# Antibody Fv against a bacterial XRE family transcriptional regulator: residue changes, round by round

The target is an XRE family transcriptional regulator from bacteria.

Target sequence: MSVTVNNRFAVLLAEKRVKERRNISLQEVAKGTGISRQSLYAWENNDVHRFDDVIINALCQYFGIKPGELFEYIEDETPPPAKKKK

Starting antibody Fv (H: heavy chain, L: light chain, each numbered sequentially): VH: QVQLVQSGGGVVQPRRSLRLSCAASGFTIINYQMHWVRQAPGKGLEWVAVIMSYSGSQYYADSVKGRFTVSRDNSKNTLYLQMNSLRAEDTSVYYCARPGSYRPRGGRRRKFLATWGQGTLVTVSS VL: QPVLTQPPSASGSPGQRVTISCSGSSSNFASYAINWYQQLPGTAPKLLIYSNNKRPSGVPDRFSGSKSGTSASLAISGLQSEDEAVYYCAAYVNTPDQPWVFGGGTKLTVL

Here is the predicted structure of the unmutated complex.
Amino acid sequence: MSVTVNNRFAVLLAEKRVKERRNISLQEVAKGTGISRQSLYAWENNDVHRFDDVIINALCQYFGIKPGELFEYIEDETPPPAKKKK
Amino acid sequence: QVQLVQSGGGVVQPRRSLRLSCAASGFTIINYQMHWVRQAPGKGLEWVAVIMSYSGSQYYADSVKGRFTVSRDNSKNTLYLQMNSLRAEDTSVYYCARPGSYRPRGGRRRKFLATWGQGTLVTVSS
Amino acid sequence: QPVLTQPPSASGSPGQRVTISCSGSSSNFASYAINWYQQLPGTAPKLLIYSNNKRPSGVPDRFSGSKSGTSASLAISGLQSEDEAVYYCAAYVNTPDQPWVFGGGTKLTVL
Repeated sequence: MSVTVNNRFAVLLAEKRVKERRNISLQEVAKGTGISRQSLYAWENNDVHRFDDVIINALCQYFGIKPGELFEYIEDETPPPAKKKK
Repeated sequence: QVQLVQSGGGVVQPRRSLRLSCAASGFTIINYQMHWVRQAPGKGLEWVAVIMSYSGSQYYADSVKGRFTVSRDNSKNTLYLQMNSLRAEDTSVYYCARPGSYRPRGGRRRKFLATWGQGTLVTVSS
Repeated sequence: QPVLTQPPSASGSPGQRVTISCSGSSSNFASYAINWYQQLPGTAPKLLIYSNNKRPSGVPDRFSGSKSGTSASLAISGLQSEDEAVYYCAAYVNTPDQPWVFGGGTKLTVL
């Protein structure tokens, strides 16, 4: 199985929502970071293929984290395995 | 084995409500964006809603926005679709689906709907 | 928004090869990975082809996919009666209000 770079935006947003006891919208995050809502959706969906240091810096400042906390190197979702015959 | 087992359908009158369930096994649903897709009788597939992995952000097709709510119960490993203010045009077989992804070497992640539930018929008629 | 267009029907005799086309109207079609789903009568869709031309394990190699230009194709060789189904092409387009685009489906009849 392949291991790949994933981002932790969705996890960090979930933790912030719990800590602040409210449903923080992507529109609010966009206002607080200067990042477009569509870009934040791509981060949330783990569908970012080029990483911009301006965006990384804004997310780190917003969540109060270091860049290494924004990423992980884990198994990606893989195609469904065939049912084993035999 | 990854499996999605659905329940909760039926015949209801317009303006009534119904909740669909989709129980997952073989994986933990919080780790995946979970989708609802519907199919009107004799028609094609139409995406309805998603709840995103971890964050729980919800997105909806315009045709259901404000009437349907997607949710999950992580302790029961179950996805739900609450359908309010039902209309005749909501008559469909509803499928839950889990995505899969493939990342070619040096390439972008590519997504597909890997696992589908068996489908639940909802009929809205007076 | 992208539209995926399929012929509404196709047919073939047992043992023959049939192709089902899927064309895109958008300049972004070249960037999409095309998936194919098989829906047997009375059943849920099943993933048949992903990433244009990849087969999940358990899908016979007589099913194949290709993509070029503004068009993608599903080919079925050695046609069998159990292949009678509706076939959908689809793409993930990564927008919050419509992340998936499905073709209209092609009903394949085995003669």

The structures and binding effects described here are all computed: plausible, perhaps, but predictions rather than measurements.

## Round 1: serine in place of H:Phe112

H:Phe112 sits in CDR-H3, where its ring lay against the target's Pro80. With serine there, predicted binding was weaker, so the template kept phenylalanine. The model could not place the new side chain with confidence. The likely reason is size and polarity: serine is too small and too polar to replace an aromatic ring against a proline.

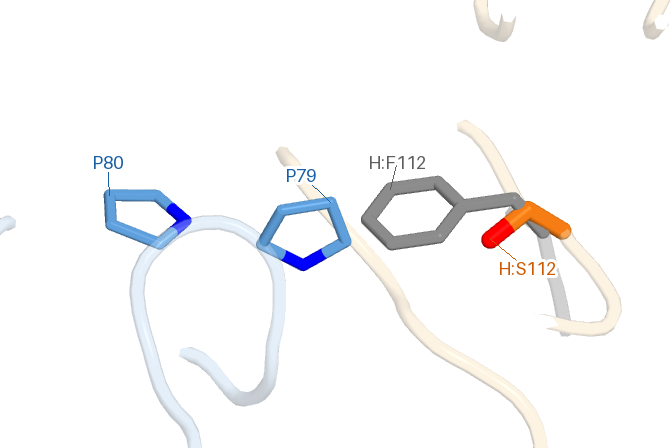
Serine (orange) in place of H:Phe112 (gray), with target residues Pro79 and Pro80 in blue. These views use one predicted model apiece and draw its polar contacts as dashes; only those that persist from model to model count as bonds in the text.

## Round 2: leucine in place of H:Arg108, isoleucine in place of H:Lys111

Both residues are in CDR-H3. H:Arg108 hydrogen-bonded to and packed against the target's His49, while H:Lys111 hydrogen-bonded to both the side chain and the backbone of the target's Asn45. The pair ranked far lower in the predictions, and the template stood. Neither new residue settled into a confident position. Leucine and isoleucine side chains cannot hydrogen-bond, which probably matters at this polar patch, but the round cannot divide the loss between them.

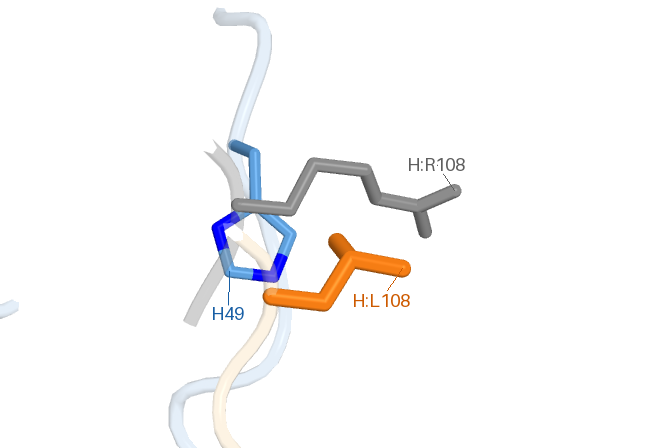
Leucine in place of H:Arg108, near the target's His49.

## Round 3: asparagine in place of H:Ser55, leucine in place of L:Tyr50

H:Ser55, in CDR-H2, was tucked against the target's Ala10 and Glu44, with a side-chain hydrogen bond to Glu44 and a backbone one to Arg17. L:Tyr50, in the light-chain framework, only grazed the target's Pro79. Together the changes were expected to hurt binding badly, and neither was kept. Both new side chains were placed without confidence. Asparagine may simply be too large for the serine's spot, though the light-chain change could also have contributed.

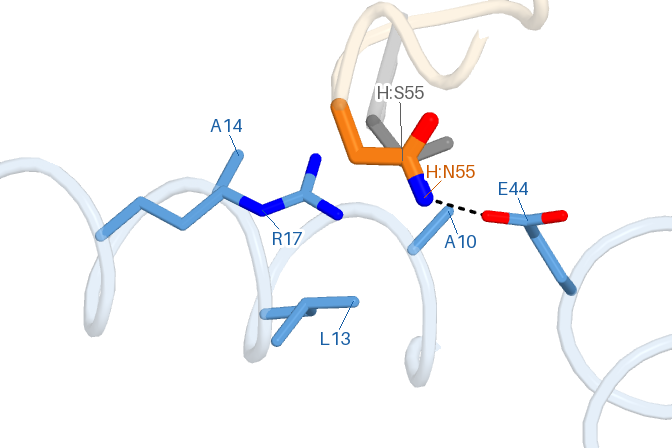
Asparagine in place of H:Ser55, with target residues Ala10, Leu13, Ala14, Arg17 and Glu44.

## Round 4: arginine in place of H:Tyr54

H:Tyr54, in CDR-H2, packed against the target's Ala10 and Val11. Arginine ranked higher in the predictions and became part of the template. It stayed against Val11 and formed a salt bridge with the target's Glu72, despite sitting near the like-charged Arg8. H:Tyr59 also gained packing on the target's Leu26 and Glu44. The opposite charges of arginine and Glu72 are the likeliest source of the gain.

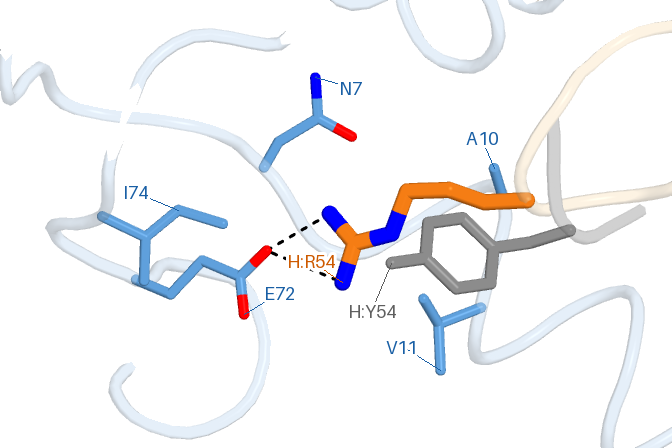
Arginine in place of H:Tyr54, with target residues Asn7, Ala10, Val11, Glu72 and Ile74.

## Round 5: arginine in place of H:Gly100, glycine in place of H:Arg109

Both positions are in CDR-H3. H:Gly100 made only slight contact with the target's Thr78. H:Arg109 did much more: a salt bridge with Asp76, a side-chain hydrogen bond to the backbone of Asn46, and packing plus a backbone hydrogen bond at His49. Predicted binding was weaker with the pair, so the template was unchanged. Arginine 100 found no steady partner, and glycine 109 was left with slight contacts to Asp47 and His49. Glycine has no side chain to carry the lost charge, a probable cause, though the two changes were not separated.

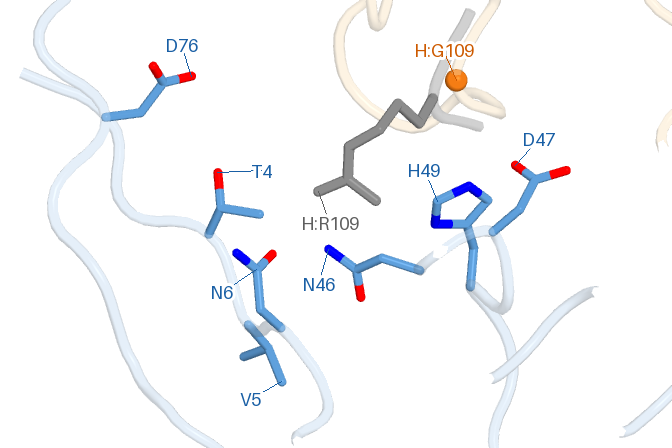
Glycine in place of H:Arg109, with target residues Thr4, Val5, Asn6, Asn46, Asp47, His49 and Asp76.

## Round 6: arginine in place of H:Lys111, serine in place of L:Thr95

H:Lys111 still hydrogen-bonded to the side chain and backbone of the target's Asn45. L:Thr95, in CDR-L3, made slight contact with Gln38 and Tyr41. This pair was expected to help, and both changes joined the template. Arginine kept the Asn45 hydrogen bonds and added a salt bridge with the target's Asp47, while serine still grazed Tyr41. The added charge pairing is a reasonable explanation, but serine's share is unknown.

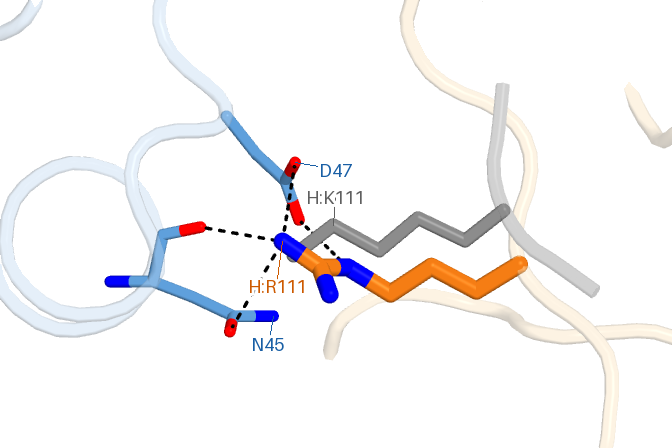
Arginine in place of H:Lys111, with target residues Asn45 and Asp47.

## Round 7: leucine in place of H:Gly100, isoleucine in place of L:Trp100

Neither H:Gly100 in CDR-H3 nor L:Trp100 in CDR-L3 had a steady target contact. The pair ranked higher in the predictions, and both changes were carried forward. Leucine made only slight contact with the target's Pro80, and isoleucine touched nothing steadily. Elsewhere, H:Ser101 gained a hydrogen bond to Glu77 and H:Met52 packed on Glu44, while H:Arg103 and H:Arg109 each lost a hydrogen bond to His49. These contacts do not clearly explain the gain.

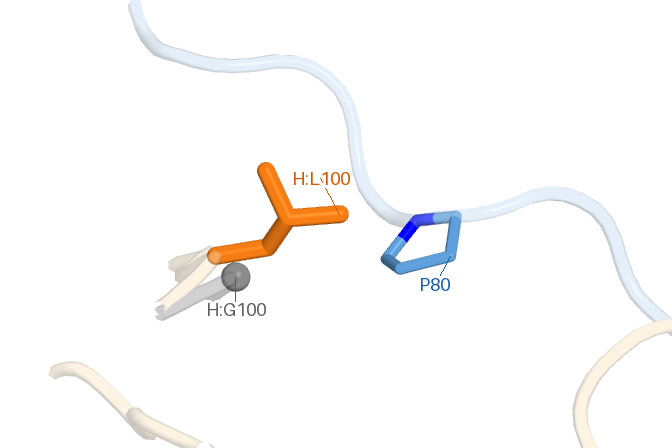
Leucine in place of H:Gly100, near the target's Pro80.

## Round 8: asparagine in place of H:Arg103

H:Arg103, in CDR-H3, hydrogen-bonded to the target's Thr4. Asparagine made predicted binding much weaker, and the template kept arginine. The whole pose shifted: asparagine only skimmed Asn46 and Glu77, and H:Arg109 lost both its salt bridge with Asp76 and its hydrogen bond to the backbone of Asn46. Asparagine is shorter and uncharged, so it probably could not do arginine's job here.

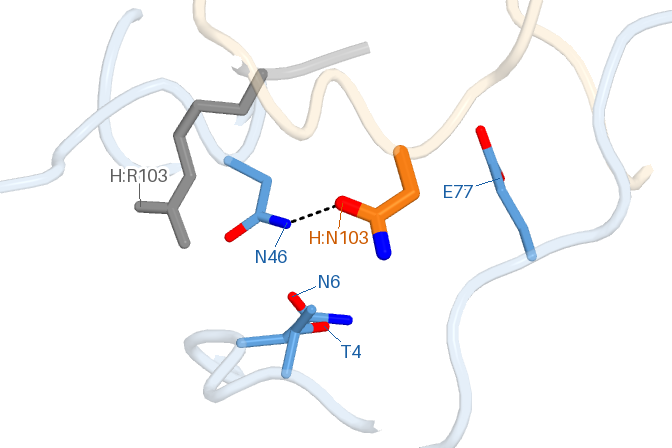
Asparagine in place of H:Arg103, the old binder laid onto the new pose, with target residues Thr4, Asn6, Asn46 and Glu77.

## Round 9: glutamate in place of H:Ser55, lysine in place of H:Arg103

H:Ser55 still held its contacts with Ala10, Arg17 and Glu44, and H:Arg103 its hydrogen bond to Thr4. The two changes together ranked far lower in the predictions and were dropped. Glutamate packed only on the target's Ala14, and lysine made slight contacts with Thr4, Val5, Val48 and Asp76. Putting a negative charge near the target's Glu44 is a plausible problem, but lysine may share the blame.

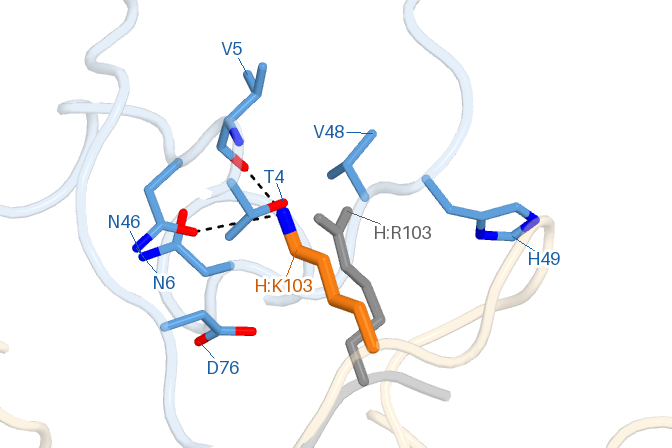
Lysine in place of H:Arg103, with target residues Thr4, Val5, Asn6, Asn46, Val48, His49 and Asp76.

## Round 10: methionine in place of H:Arg54

H:Arg54, carried since round 4, packed on Val11 and paired with Glu72. With methionine, predicted binding was weaker, and arginine stayed. Methionine still packed on Val11 but could not form the salt bridge, having no charge. L:Asn94 also lost a hydrogen bond to the backbone of the target's Gln38.

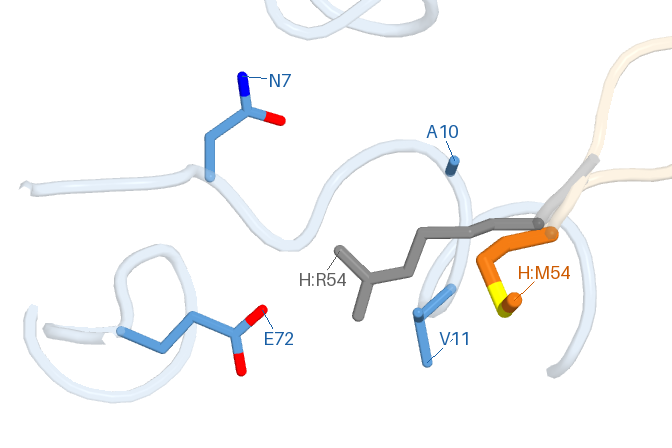
Methionine in place of H:Arg54, with target residues Asn7, Ala10, Val11 and Glu72.

## Round 11: valine in place of H:Arg109, asparagine in place of L:Tyr92

H:Arg109 had a salt bridge with Asp76, a side-chain hydrogen bond to the backbone of Asn46, and packing plus a backbone hydrogen bond at Asp47. L:Tyr92, in CDR-L3, hydrogen-bonded to Asn45. The pair was expected to hurt, and the template was left alone. Valine kept only the backbone hydrogen bond to Asp47, and asparagine had no steady contact. Valine's lack of charge fits the loss, but so does the missing tyrosine.

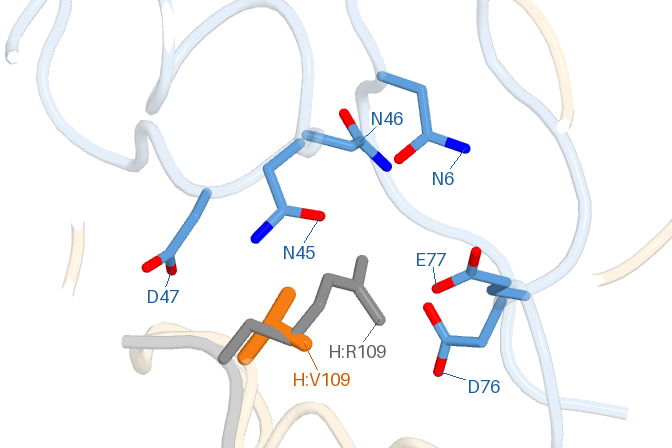
Valine in place of H:Arg109, with target residues Asn6, Asn45, Asn46, Asp47, Asp76 and Glu77.

## Round 12: leucine in place of H:Arg54, tryptophan in place of L:Asp97

H:Arg54 held its contacts with Val11 and Glu72, and L:Asp97, in CDR-L3, formed a salt bridge with the target's Arg37. Predicted binding was much weaker with both replaced, so neither was kept. Leucine packed on Ala10 and tryptophan on Arg37. Two salt bridges disappeared at once, a likely cause that cannot be split between the positions.

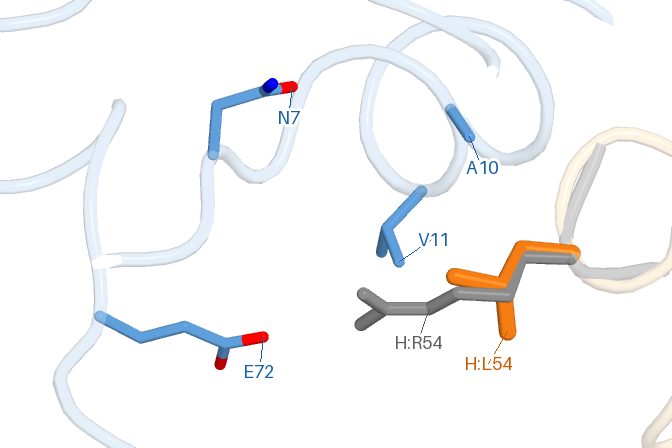
Leucine in place of H:Arg54, with target residues Asn7, Ala10, Val11 and Glu72.

## Round 13: tyrosine in place of H:Arg54

This change put the starting residue back into the newer template, where H:Arg54 packed on Val11 and paired with Glu72. It ranked far lower in the predictions, and arginine was retained. Tyrosine still packed on Val11, but, being uncharged, it had no salt bridge to offer Glu72. The hydrogen bond from L:Asn94 to the backbone of Gln38 was lost too.

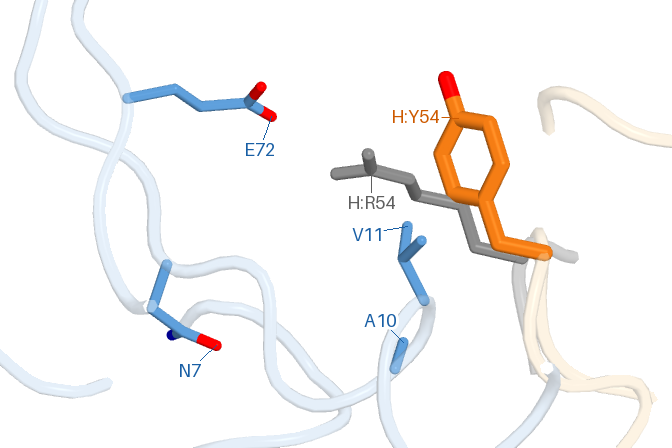
Tyrosine in place of H:Arg54, with target residues Asn7, Ala10, Val11 and Glu72.

## Round 14: tyrosine in place of H:Ser55, aspartate in place of H:Gly56

H:Ser55 had its usual contacts with Ala10, Arg17 and Glu44, and its neighbor H:Gly56 grazed Arg17. Predicted binding was weaker with the pair, and the template did not change. Tyrosine packed on the target's Ala10, Val11 and Ala14, while aspartate found no steady contact. H:Arg54 lost both Val11 and Glu72. The bulky tyrosine may have crowded it out, though aspartate's part is unresolved.

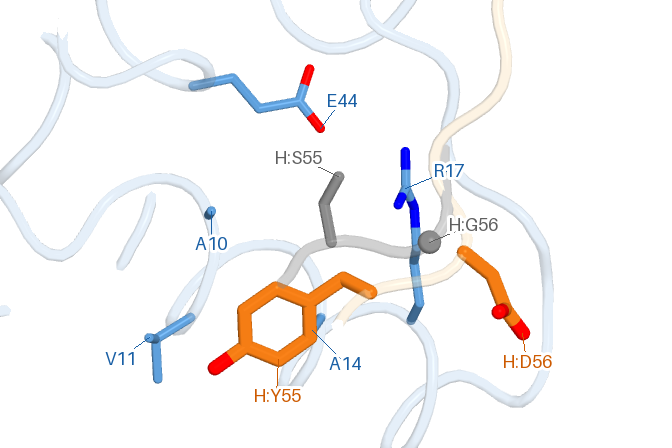
Tyrosine in place of H:Ser55 and aspartate in place of H:Gly56, with target residues Ala10, Val11, Ala14, Arg17 and Glu44.

## Round 15: tyrosine in place of H:Arg54, serine in place of L:Val93

H:Arg54 again began with Val11 and Glu72, and L:Val93, in CDR-L3, made slight contact with Tyr41. Together the changes were expected to hurt badly, and they were not adopted. Tyrosine now only grazed Ala14, and serine had no steady contact. Losing arginine's charge is again the likely main factor, since tyrosine alone had also ranked far lower.

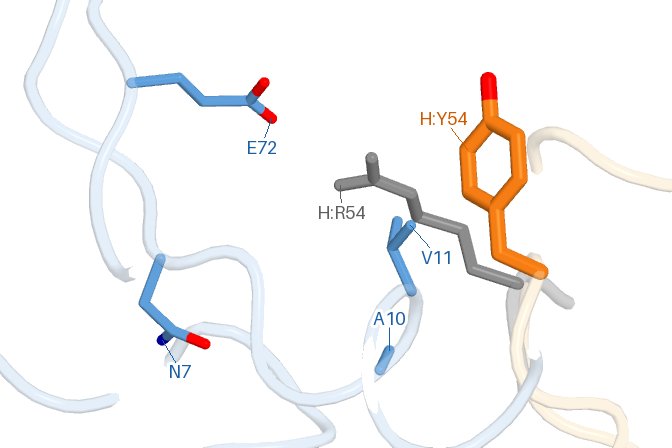
Tyrosine in place of H:Arg54, with target residues Asn7, Ala10, Val11 and Glu72.

## The best design

The overall best was the template from round 7, carrying H:Arg54, H:Leu100, H:Arg111, L:Ser95 and L:Ile100. Its predicted binding is far stronger than the starting design's.

Final sequence: VH: QVQLVQSGGGVVQPRRSLRLSCAASGFTIINYQMHWVRQAPGKGLEWVAVIMSRSGSQYYADSVKGRFTVSRDNSKNTLYLQMNSLRAEDTSVYYCARPLSYRPRGGRRRRFLATWGQGTLVTVSS VL: QPVLTQPPSASGSPGQRVTISCSGSSSNFASYAINWYQQLPGTAPKLLIYSNNKRPSGVPDRFSGSKSGTSASLAISGLQSEDEAVYYCAAYVNSPDQPIVFGGGTKLTVL

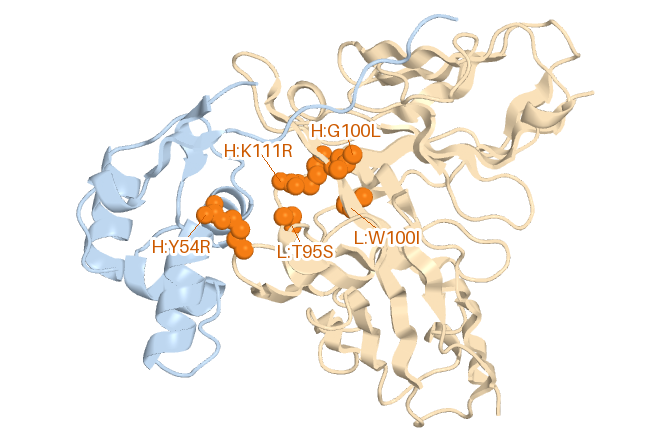
The whole final complex, target in pale blue and binder in pale orange, with side chains that differ from the start as orange spheres.

## What this target wants from a binder

The predictions favor positive charge at several heavy-chain positions facing the target's acidic residues. The clearest case is H:54, where arginine reaches Glu72: tyrosine and methionine each ranked lower on their own, and leucine did so alongside another change. H:103 also favors arginine; asparagine alone was far worse, and lysine did no better in a pair. At H:109, glycine and valine both came with weaker predicted binding, but always with a second change.

H:111 should be able to hydrogen-bond to Asn45. Arginine looks preferable to lysine, though it was tested in a pair, and its salt bridge with Asp47 is absent from the final model. H:108 probably wants to stay polar near His49, on the evidence of one paired change.

H:55 appears to need a small serine between Ala10, Arg17 and Glu44: asparagine, glutamate and tyrosine all ranked lower, each with a partner change. H:112 favors an aromatic ring against Pro80. On the light chain, L:Asp97 pairs with Arg37 and L:Tyr92 hydrogen-bonds to Asn45; both look worth keeping, though neither was tested alone.

What to avoid, then, is uncharged replacements for the key arginines, and bulk or negative charge at H:55. The gain from H:Leu100 with L:Ile100 is best kept as a result without a clear explanation.